The target is endoribonuclease YbeY.

Target sequence: MHKTKINEKRIKITLQIRVRNSFIPSRYFLKRWVHTALSGQTENNIVNIRLVTQKESAKLNTLYRHKKGATNILSFPFEPPPQVTSPFLGDLVLCATHINQEAKQQQKTRLAHWAHLIIHGCLHLIGYDHAHRHEAVKMETLEIQLLKELGYENPYI

Starting minibinder sequence: MSKNTQILFQLLRKGEKTSDPEEGIKILEKIADRLNDPLAKDFTKEETEEIKNAPSSEKEKKAAKLLKILEDILEELAKQ

Computed backbone of the complex, before any changes:
């Protein structure tokens, strides 16, 4: 199995931390997972990661998804005007408390569960979809492959 | 486990026992020099420079935090 050298200059993250007193992965892990998810991209890409409280997550989930309560991740792809290209892919908004509770409930390490959610969100930002069954299978298959490259087990079993 | 990875964990343990922030910084610099993974190396160099530029009263806590993050990094890299 070949280990691909990561070109960190092509892929950049910006990080907004709005939560305290909860486990969050270091910027190293967040960047590595984004790099892994976007390793097939040839253009420069920028992803903003916002780590939020349960209160902010619930507000955004209600406002943009019309659902109650906090959720683990919300993905907001950036849609530039026609004829404009941009390296900015969009925002990933993660609720650290919710994600950490899910990891415990699913008997996963926190790093493994965070890695899956970041990769899942990045794939959404570059246009993967799971609205239909065959699209969901394609996206999940890629997620499993990327997580295996990081040494994590299949998250769907 | 590679010989280099063993040396990196030895440096981490030495750093965990150190309360002198200047010794802790020197250990972090040795770790950065020995990391082969480009992302981990660059991260460690950047964080170490921030510690060197921080107020003296903050250096010990910041170095200890970085050493703990590096333990997690080395454990994850060993899985790959």
């Amino acid at each position: 199995m070949h280990k691909t050298k990561i070109n960190e200059k092509r892929i950049k993250i910006t990080l907004q931390i709005r939560v305290r007193n909860s486990f969050i992965p270091s910027r190293y892990f967040l960047k590595r997972w984004v790099h892994t998810a976007l390793s097939g991209q040839t253009e420069n890409n920028i992803v903003n990661i916002r780590l939020v409280t349960q209160k902010e997550s619930a507000k955004l989930n209600t406002l943009y998804r019309h659902k109650k309560g906090a959720t683990n991740i919300l993905s907001f792809p950036f849609e530039p005007p026609p004829q404009v290209t941009s390296p900015f892919l969009g925002d990933l908004v993660l609720c650290a408390t919710h994600i950490n509770q899910e990891a415990k409930q699913q008997q996963k390490t926190r790093l493994a569960h965070w890695a899956h959610l970041i990769i899942h969100g990045c794939l959404h930002l570059i246009g993967y979809d799971h609205a239909h069954r065959h699209e969901a299978v394609k996206m999940e298959t890629l997620e499993i492959q990327l997580l295996k490259e990081l040494g994590y087990e299949n998250p769907y079993i | 486990m590679s010989k280099n990875t063993q040396i990196l964990f030895q440096l981490l343990r030495k750093g965990e026992k150190t309360s002198d922030p200047e010794e802790g910084i020197k250990i972090l610099e040795k770790i950065a020099d020995r990391l082969n993974d480009p992302l981990a190396k660059d991260f460690t160099k950047e964080e170490t420079e921030e510690i060197k530029n921080a107020p003296s009263s903050e250096k010990e806590k910041k170095a200890a935090k970085l050493l703990k993050i590096l333990e997690d990094i080395l454990e994850e890299l060993a899985k790959q």

All structures and binding outcomes described here are computed predictions, and none has been measured.

## Trial 1: A40F

The substitution A40F, in binder helix 3, raises predicted affinity. Alanine and phenylalanine both rest against target Tyr28, but the larger ring may cover it more fully. Contacts also shift elsewhere: binder Asp37, for example, trades its salt bridge with target Arg32 for a hydrogen bond to Tyr28. This variant becomes the template, the design on which further substitutions are made.

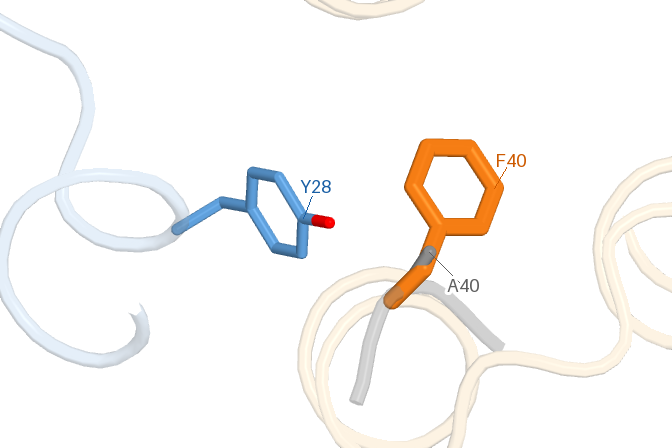
A40F beside target Tyr28, with the old side chain in gray, the new one in orange and the target residue in blue. These views use one predicted model apiece and draw its polar contacts as dashes; a bond that most other predictions lack is treated as absent in the text.

## Trial 2: F40A, I69D, E76W

With F40A and the helix 4 substitutions I69D and E76W, computed binding goes up. Binder Trp76 keeps the glutamate's contact with target Phe29, exchanges Leu111 and Tyr152 for Arg32 and Leu150, and hydrogen-bonds to the Leu150 backbone. Binder Asp69 settles against target Ser26, and the Asp37 salt bridge returns. The broad indole ring is a plausible contributor, although this trial cannot separate the substitutions. All three enter the template.

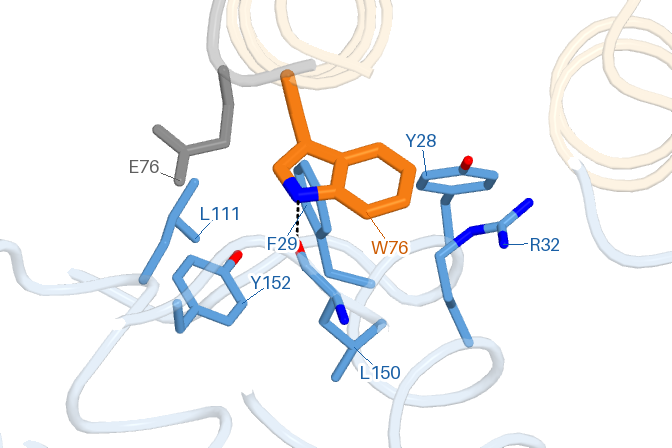
E76W among target Tyr28, Phe29, Arg32, Leu111, Leu150 and Tyr152.

## Trial 3: L39F, F43D, W76V

Combining L39F, F43D and W76V makes predicted affinity far lower. Binder Val76 reaches only target Phe29, while binder Phe39, in helix 3, gains target His35 but loses Glu8, Lys31 and Arg32. New salt bridges from binder Asp43 to target Arg27 and Lys31 apparently cannot make up for the lost packing. The template stands.

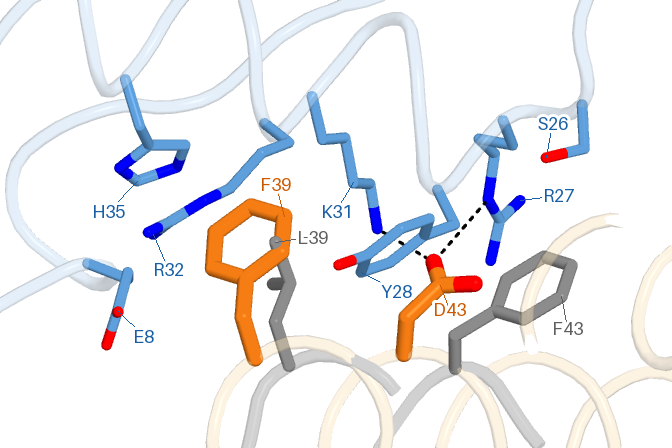
L39F and F43D near target Arg27, Tyr28, Lys31, Arg32 and His35.

## Trial 4: I73T

Under I73T, computed binding goes down, so the template keeps isoleucine. Binder Ile73, in helix 4, lies against target Tyr28 and Phe29, whereas threonine meets only Tyr28. Binder Leu39 also loses touch with target Tyr28 and Lys31. A small, polar side chain is probably a poor partner for this aromatic surface.

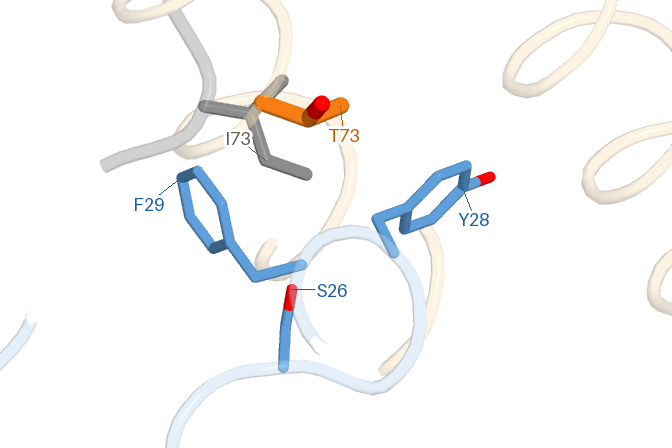
I73T with target Ser26, Tyr28 and Phe29.

## Trial 5: W76F

W76F leaves predicted affinity about the same. Binder Phe76 still contacts target Phe29, Arg32 and Leu150, but has no donor for the hydrogen bond to the Leu150 backbone. This suggests that aromatic packing matters more here than that bond. Trp76 stays in the template.

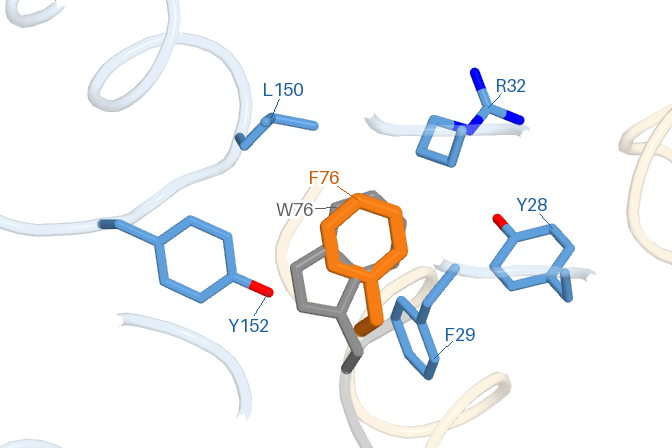
W76F beside target Phe29, Arg32 and Leu150.

## Trial 6: F43N

Introducing F43N into helix 3 gives higher predicted affinity. Binder Asn43 preserves the phenylalanine's contact with target Tyr28 and adds a hydrogen bond to target Lys31. Nearby, binder Glu46 gains a salt bridge to the same lysine, and binder Leu39 and Glu47 pack against target His35 and Arg27, respectively. A compact amide seems to suit this positively charged patch better than a bulky ring. F43N is carried into the template.

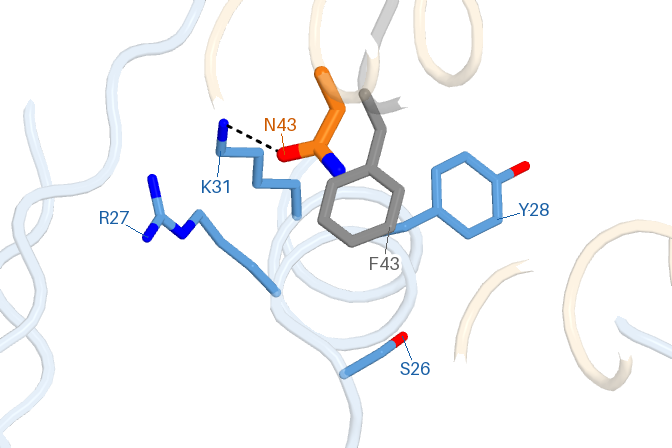
F43N with target Ser26, Arg27, Tyr28 and Lys31.

## Trial 7: N43Q, E50V, W76I

When N43Q, E50V and W76I are made together, computed binding drops sharply. The binder can no longer be placed reliably on the target, so only the old contacts offer clues. Valine cannot form the salt bridge from binder Glu50 to target Arg27, isoleucine lacks the ring of Trp76, and glutamine lengthens the side chain that bonds to target Lys31. Any of these may contribute, and none is kept.

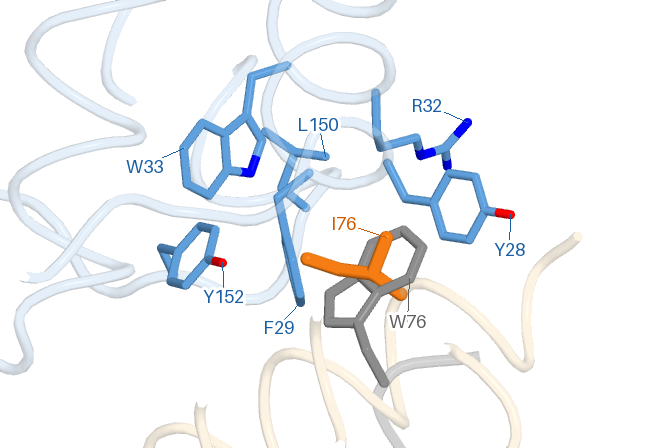
W76I with target Tyr28, Phe29, Arg32 and Leu150.

## Trial 8: I73M

After I73M, computed binding is essentially unchanged, and the template retains Ile73. Like threonine, methionine touches target Tyr28 but not Phe29. Losing the Phe29 contact is therefore unlikely to explain the threonine result by itself, and nonpolar bulk fits the two observations better.

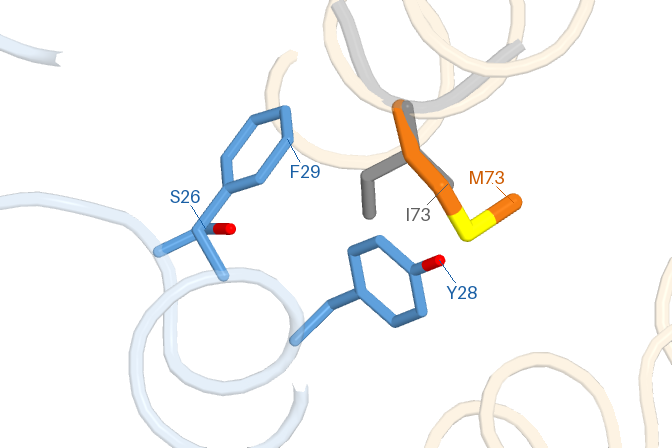
I73M next to target Ser26, Tyr28 and Phe29.

## Trial 9: W76Q

The W76Q variant has lower predicted affinity and is set aside. Binder Gln76 keeps the contact with target Phe29 and the hydrogen bond to the Leu150 backbone, and it adds Tyr152. However, it gives up packing against target Tyr28, Arg32 and Leu150. The hydrogen bond appears insufficient without the broad ring.

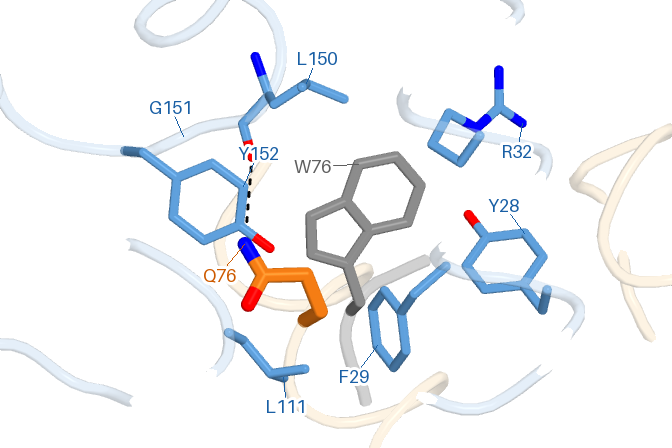
W76Q among target Tyr28, Phe29, Arg32, Leu150 and Tyr152.

## Trial 10: D72P, W76K, L77V

Together, D72P, W76K and L77V send computed binding far down. Binder Lys76 only grazes target Leu150, and binder Val77 loses the leucine's faint contact with target Tyr28. Binder Pro72 does meet target Phe29, but proline lacks a backbone amide hydrogen and may distort helix 4. Lost packing and helix strain are both plausible causes. The template is unaltered.

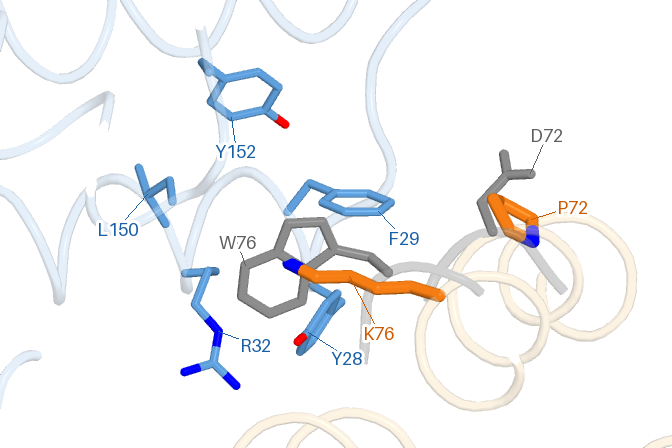
W76K and D72P near target Tyr28, Phe29, Arg32 and Leu150.

## Trial 11: D37I, L39D, E50Q

For D37I, L39D and E50Q, predicted affinity is much lower, and no dependable bound arrangement emerges. In the template, binder Asp37 and Glu50 pair with target Arg32 and Arg27, respectively, while binder Leu39 nestles among target Tyr28, Lys31, Arg32 and His35. The variant removes both acids and puts a charge at a packed position, which may compound the damage. It is not carried forward.

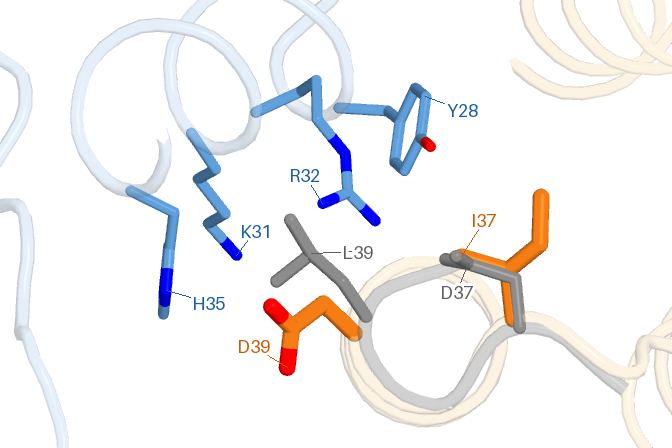
L39D and D37I laid onto the template's pose, with target Tyr28, Lys31, Arg32 and His35.

## Trial 12: D72I

D72I makes no appreciable difference to computed binding. Binder Asp72 only brushes target Phe29, and isoleucine makes fuller contact with it. Since the added packing brings no clear benefit, this position is probably peripheral. Asp72 remains in the template.

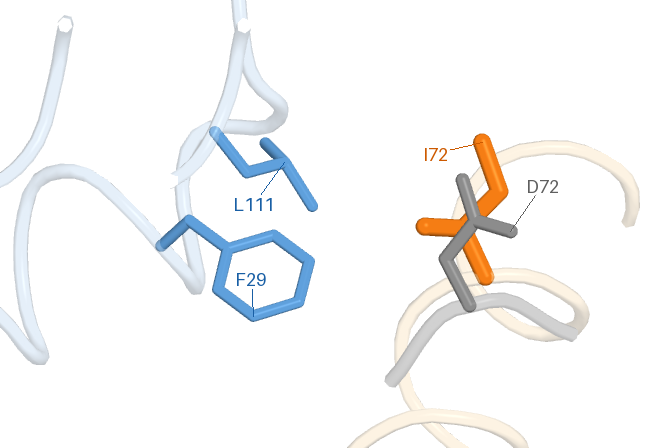
D72I beside target Phe29 and Leu111.

## Trial 13: D69N, D72W, W76I

The set D69N, D72W and W76I yields far lower predicted affinity. Binder Asn69 stays against target Ser26, binder Trp72 finds no consistent partner, and binder Ile76 retains only target Phe29. The shrunken contact at position 76 is the likeliest cause, and a tryptophan one helical turn away does not appear to compensate. The template holds.

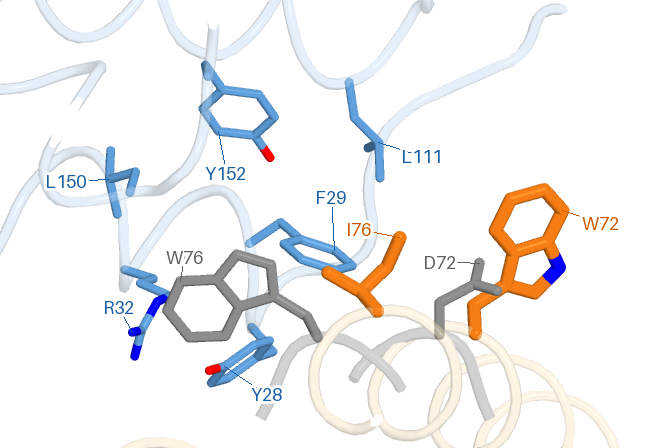
W76I and D72W with target Phe29, Arg32, Leu111 and Leu150.

## Trial 14: A40L, E47Q, D72K

With A40L, E47Q and D72K, computed binding goes down steeply, and none is adopted. Binder Leu40 still meets target Tyr28. Binder Gln47 touches target Arg27 but cannot form the glutamate's salt bridge, and binder Lys72 makes no lasting contact. Binder Trp76, though unchanged, loses its hold on target Tyr28 and Leu150. Making the binder less negative may unsettle its fit to this basic surface.

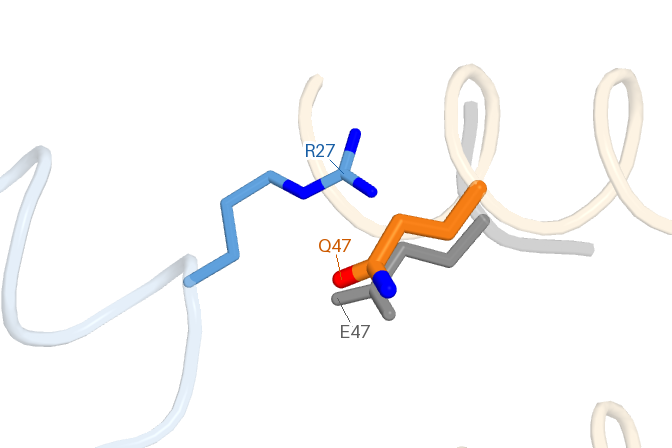
E47Q beside target Arg27.

## Trial 15: P38E, K45R, W76Y

A variant carrying P38E, K45R and W76Y roughly matches the template in predicted affinity and does not replace it. Binder Glu38 merely skims target Glu8, and binder position 45 has no stable contact before or after. Binder Tyr76 loses target Tyr28 and Arg32 but keeps Phe29, Leu150 and the backbone hydrogen bond. The result is consistent with several aromatic rings serving at this site.

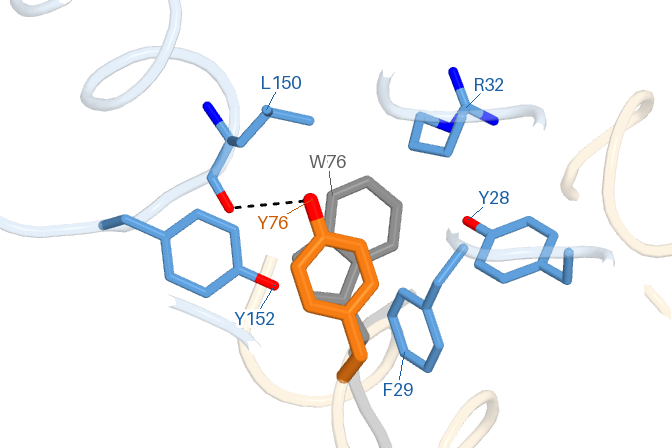
W76Y among target Tyr28, Phe29, Arg32 and Leu150.

## Trial 16: W76D

W76D brings computed binding down. Binder Asp76 hydrogen-bonds to target Tyr28 and touches Phe29, but no longer contacts Arg32 or Leu150. Binder Ile73 also parts from target Phe29. A short carboxylate presumably cannot cover the nonpolar surface that the indole spans, and the template keeps tryptophan.

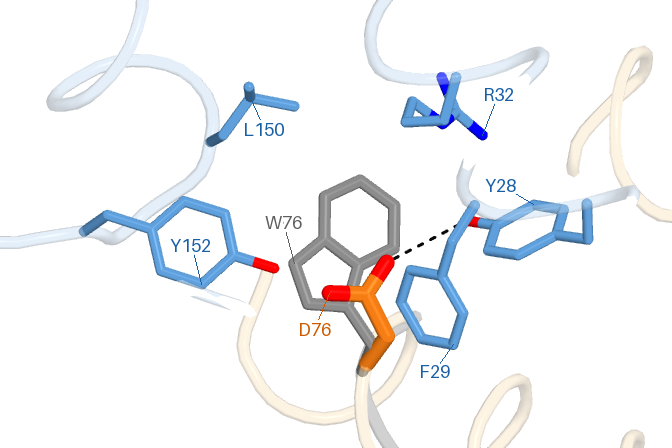
W76D near target Tyr28, Phe29, Arg32 and Leu150.

## Trial 17: D37G

The substitution D37G, in the loop before helix 3, makes predicted affinity far lower and leaves the binder's placement uncertain. Glycine removes the salt bridge from binder Asp37 to target Arg32 and may also loosen the loop. This single change isolates the importance of Asp37, although it cannot distinguish a role in charge pairing from one in loop shape. Asp37 is retained.

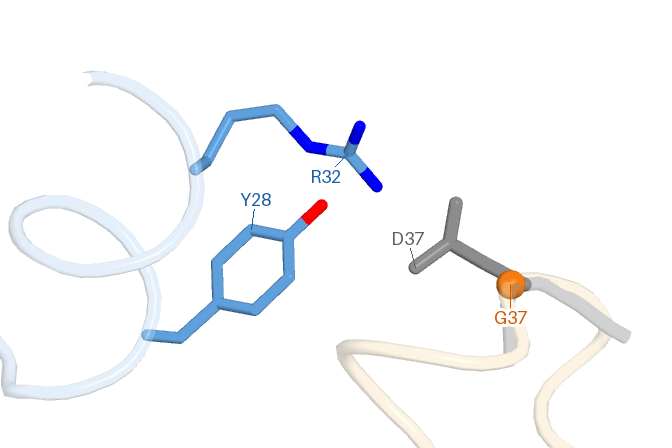
D37G superimposed on the template's pose, with target Tyr28 and Arg32.

## Trial 18: W76M

With W76M, predicted affinity is lower, so the template is kept. Binder Met76 still lies against target Tyr28, Phe29 and Arg32, but loses both the packing and the hydrogen bond at Leu150. Hydrophobicity alone seems insufficient, as all the tolerated residues here have a flat ring that packs against target Leu150.

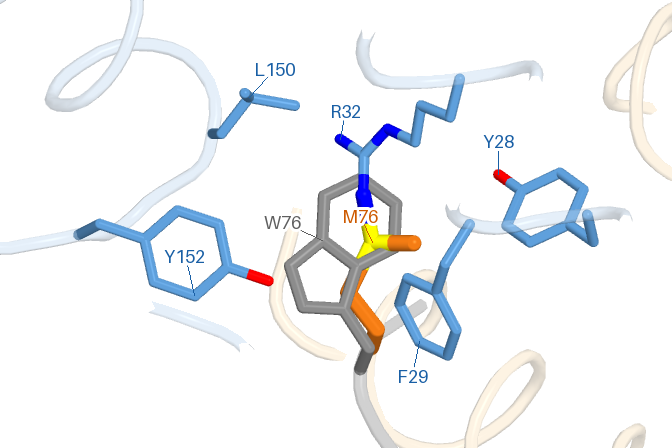
W76M beside target Tyr28, Phe29, Arg32 and Leu150.

## Trial 19: D37L, E50Q, L77A

Making D37L, E50Q and L77A at once drives computed binding far down, and the model gives no trustworthy complex. The binder loses the acids that pair with target Arg32 and Arg27, along with a leucine that lightly touches target Tyr28. Given the D37G result, losing Asp37 may be enough to account for the fall. None of the three is kept.

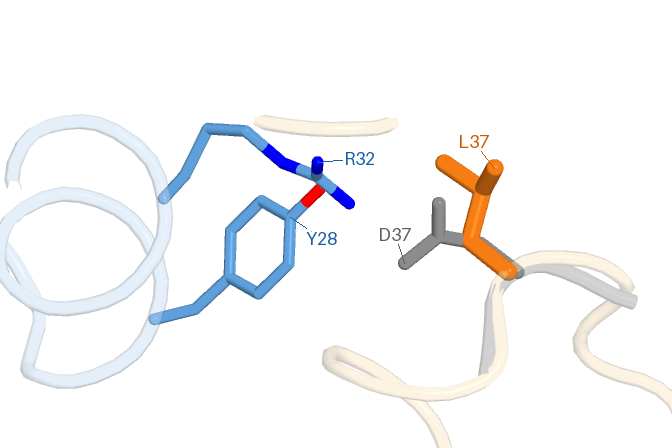
D37L laid onto the template's pose, with target Tyr28 and Arg32.

## The final design and what the target favors

The best design in the series is the template from trial 6. It differs from the start by F43N, I69D and E76W, its predicted affinity is far higher, and its interface is modelled with confidence.

Final sequence: MSKNTQILFQLLRKGEKTSDPEEGIKILEKIADRLNDPLAKDNTKEETEEIKNAPSSEKEKKAAKLLKDLEDILEWLAKQ

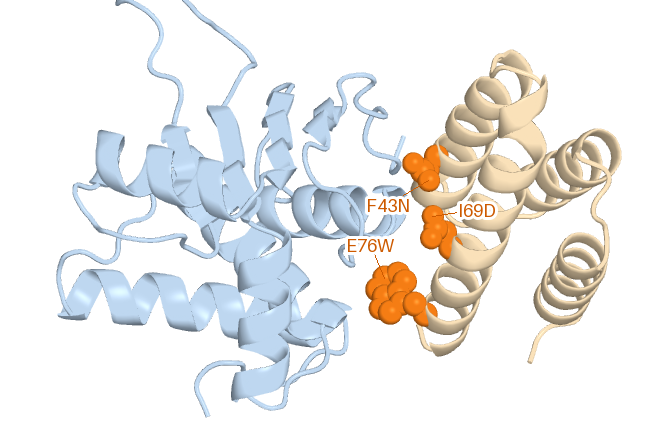
The final complex, with the target in pale blue, the binder in pale orange and the side chains that differ from the start as orange spheres.

The predictions favor a binder that covers target Tyr28 and Phe29 with nonpolar side chains and meets the neighboring basic residues with polar and acidic ones. On binder helix 4, position 76 calls for an aromatic ring that reaches from target Phe29 to Leu150: tryptophan, with phenylalanine and probably tyrosine as alternatives. Position 73 suits isoleucine or methionine, while position 72 accepts either aspartate or isoleucine. On helix 3, Leu39 packs broadly, though it is never varied alone. Ala40 sits against target Tyr28, where phenylalanine raises computed binding in the starting design but is untested in the final one.

Among the polar positions, the predictions most clearly favor binder Asp37 opposite target Arg32 and binder Asn43 opposite target Lys31. Binder Glu46 also pairs with that lysine, and binder Glu47 and Glu50 pair with target Arg27, although their separate contributions are not isolated. The changes to avoid are replacing Asp37, putting a nonaromatic residue at position 76, and making position 73 small and polar. On the weaker evidence of combined substitutions, the predictions also disfavor a charge at position 39, a proline within helix 4, and removal of the acids facing target Arg27.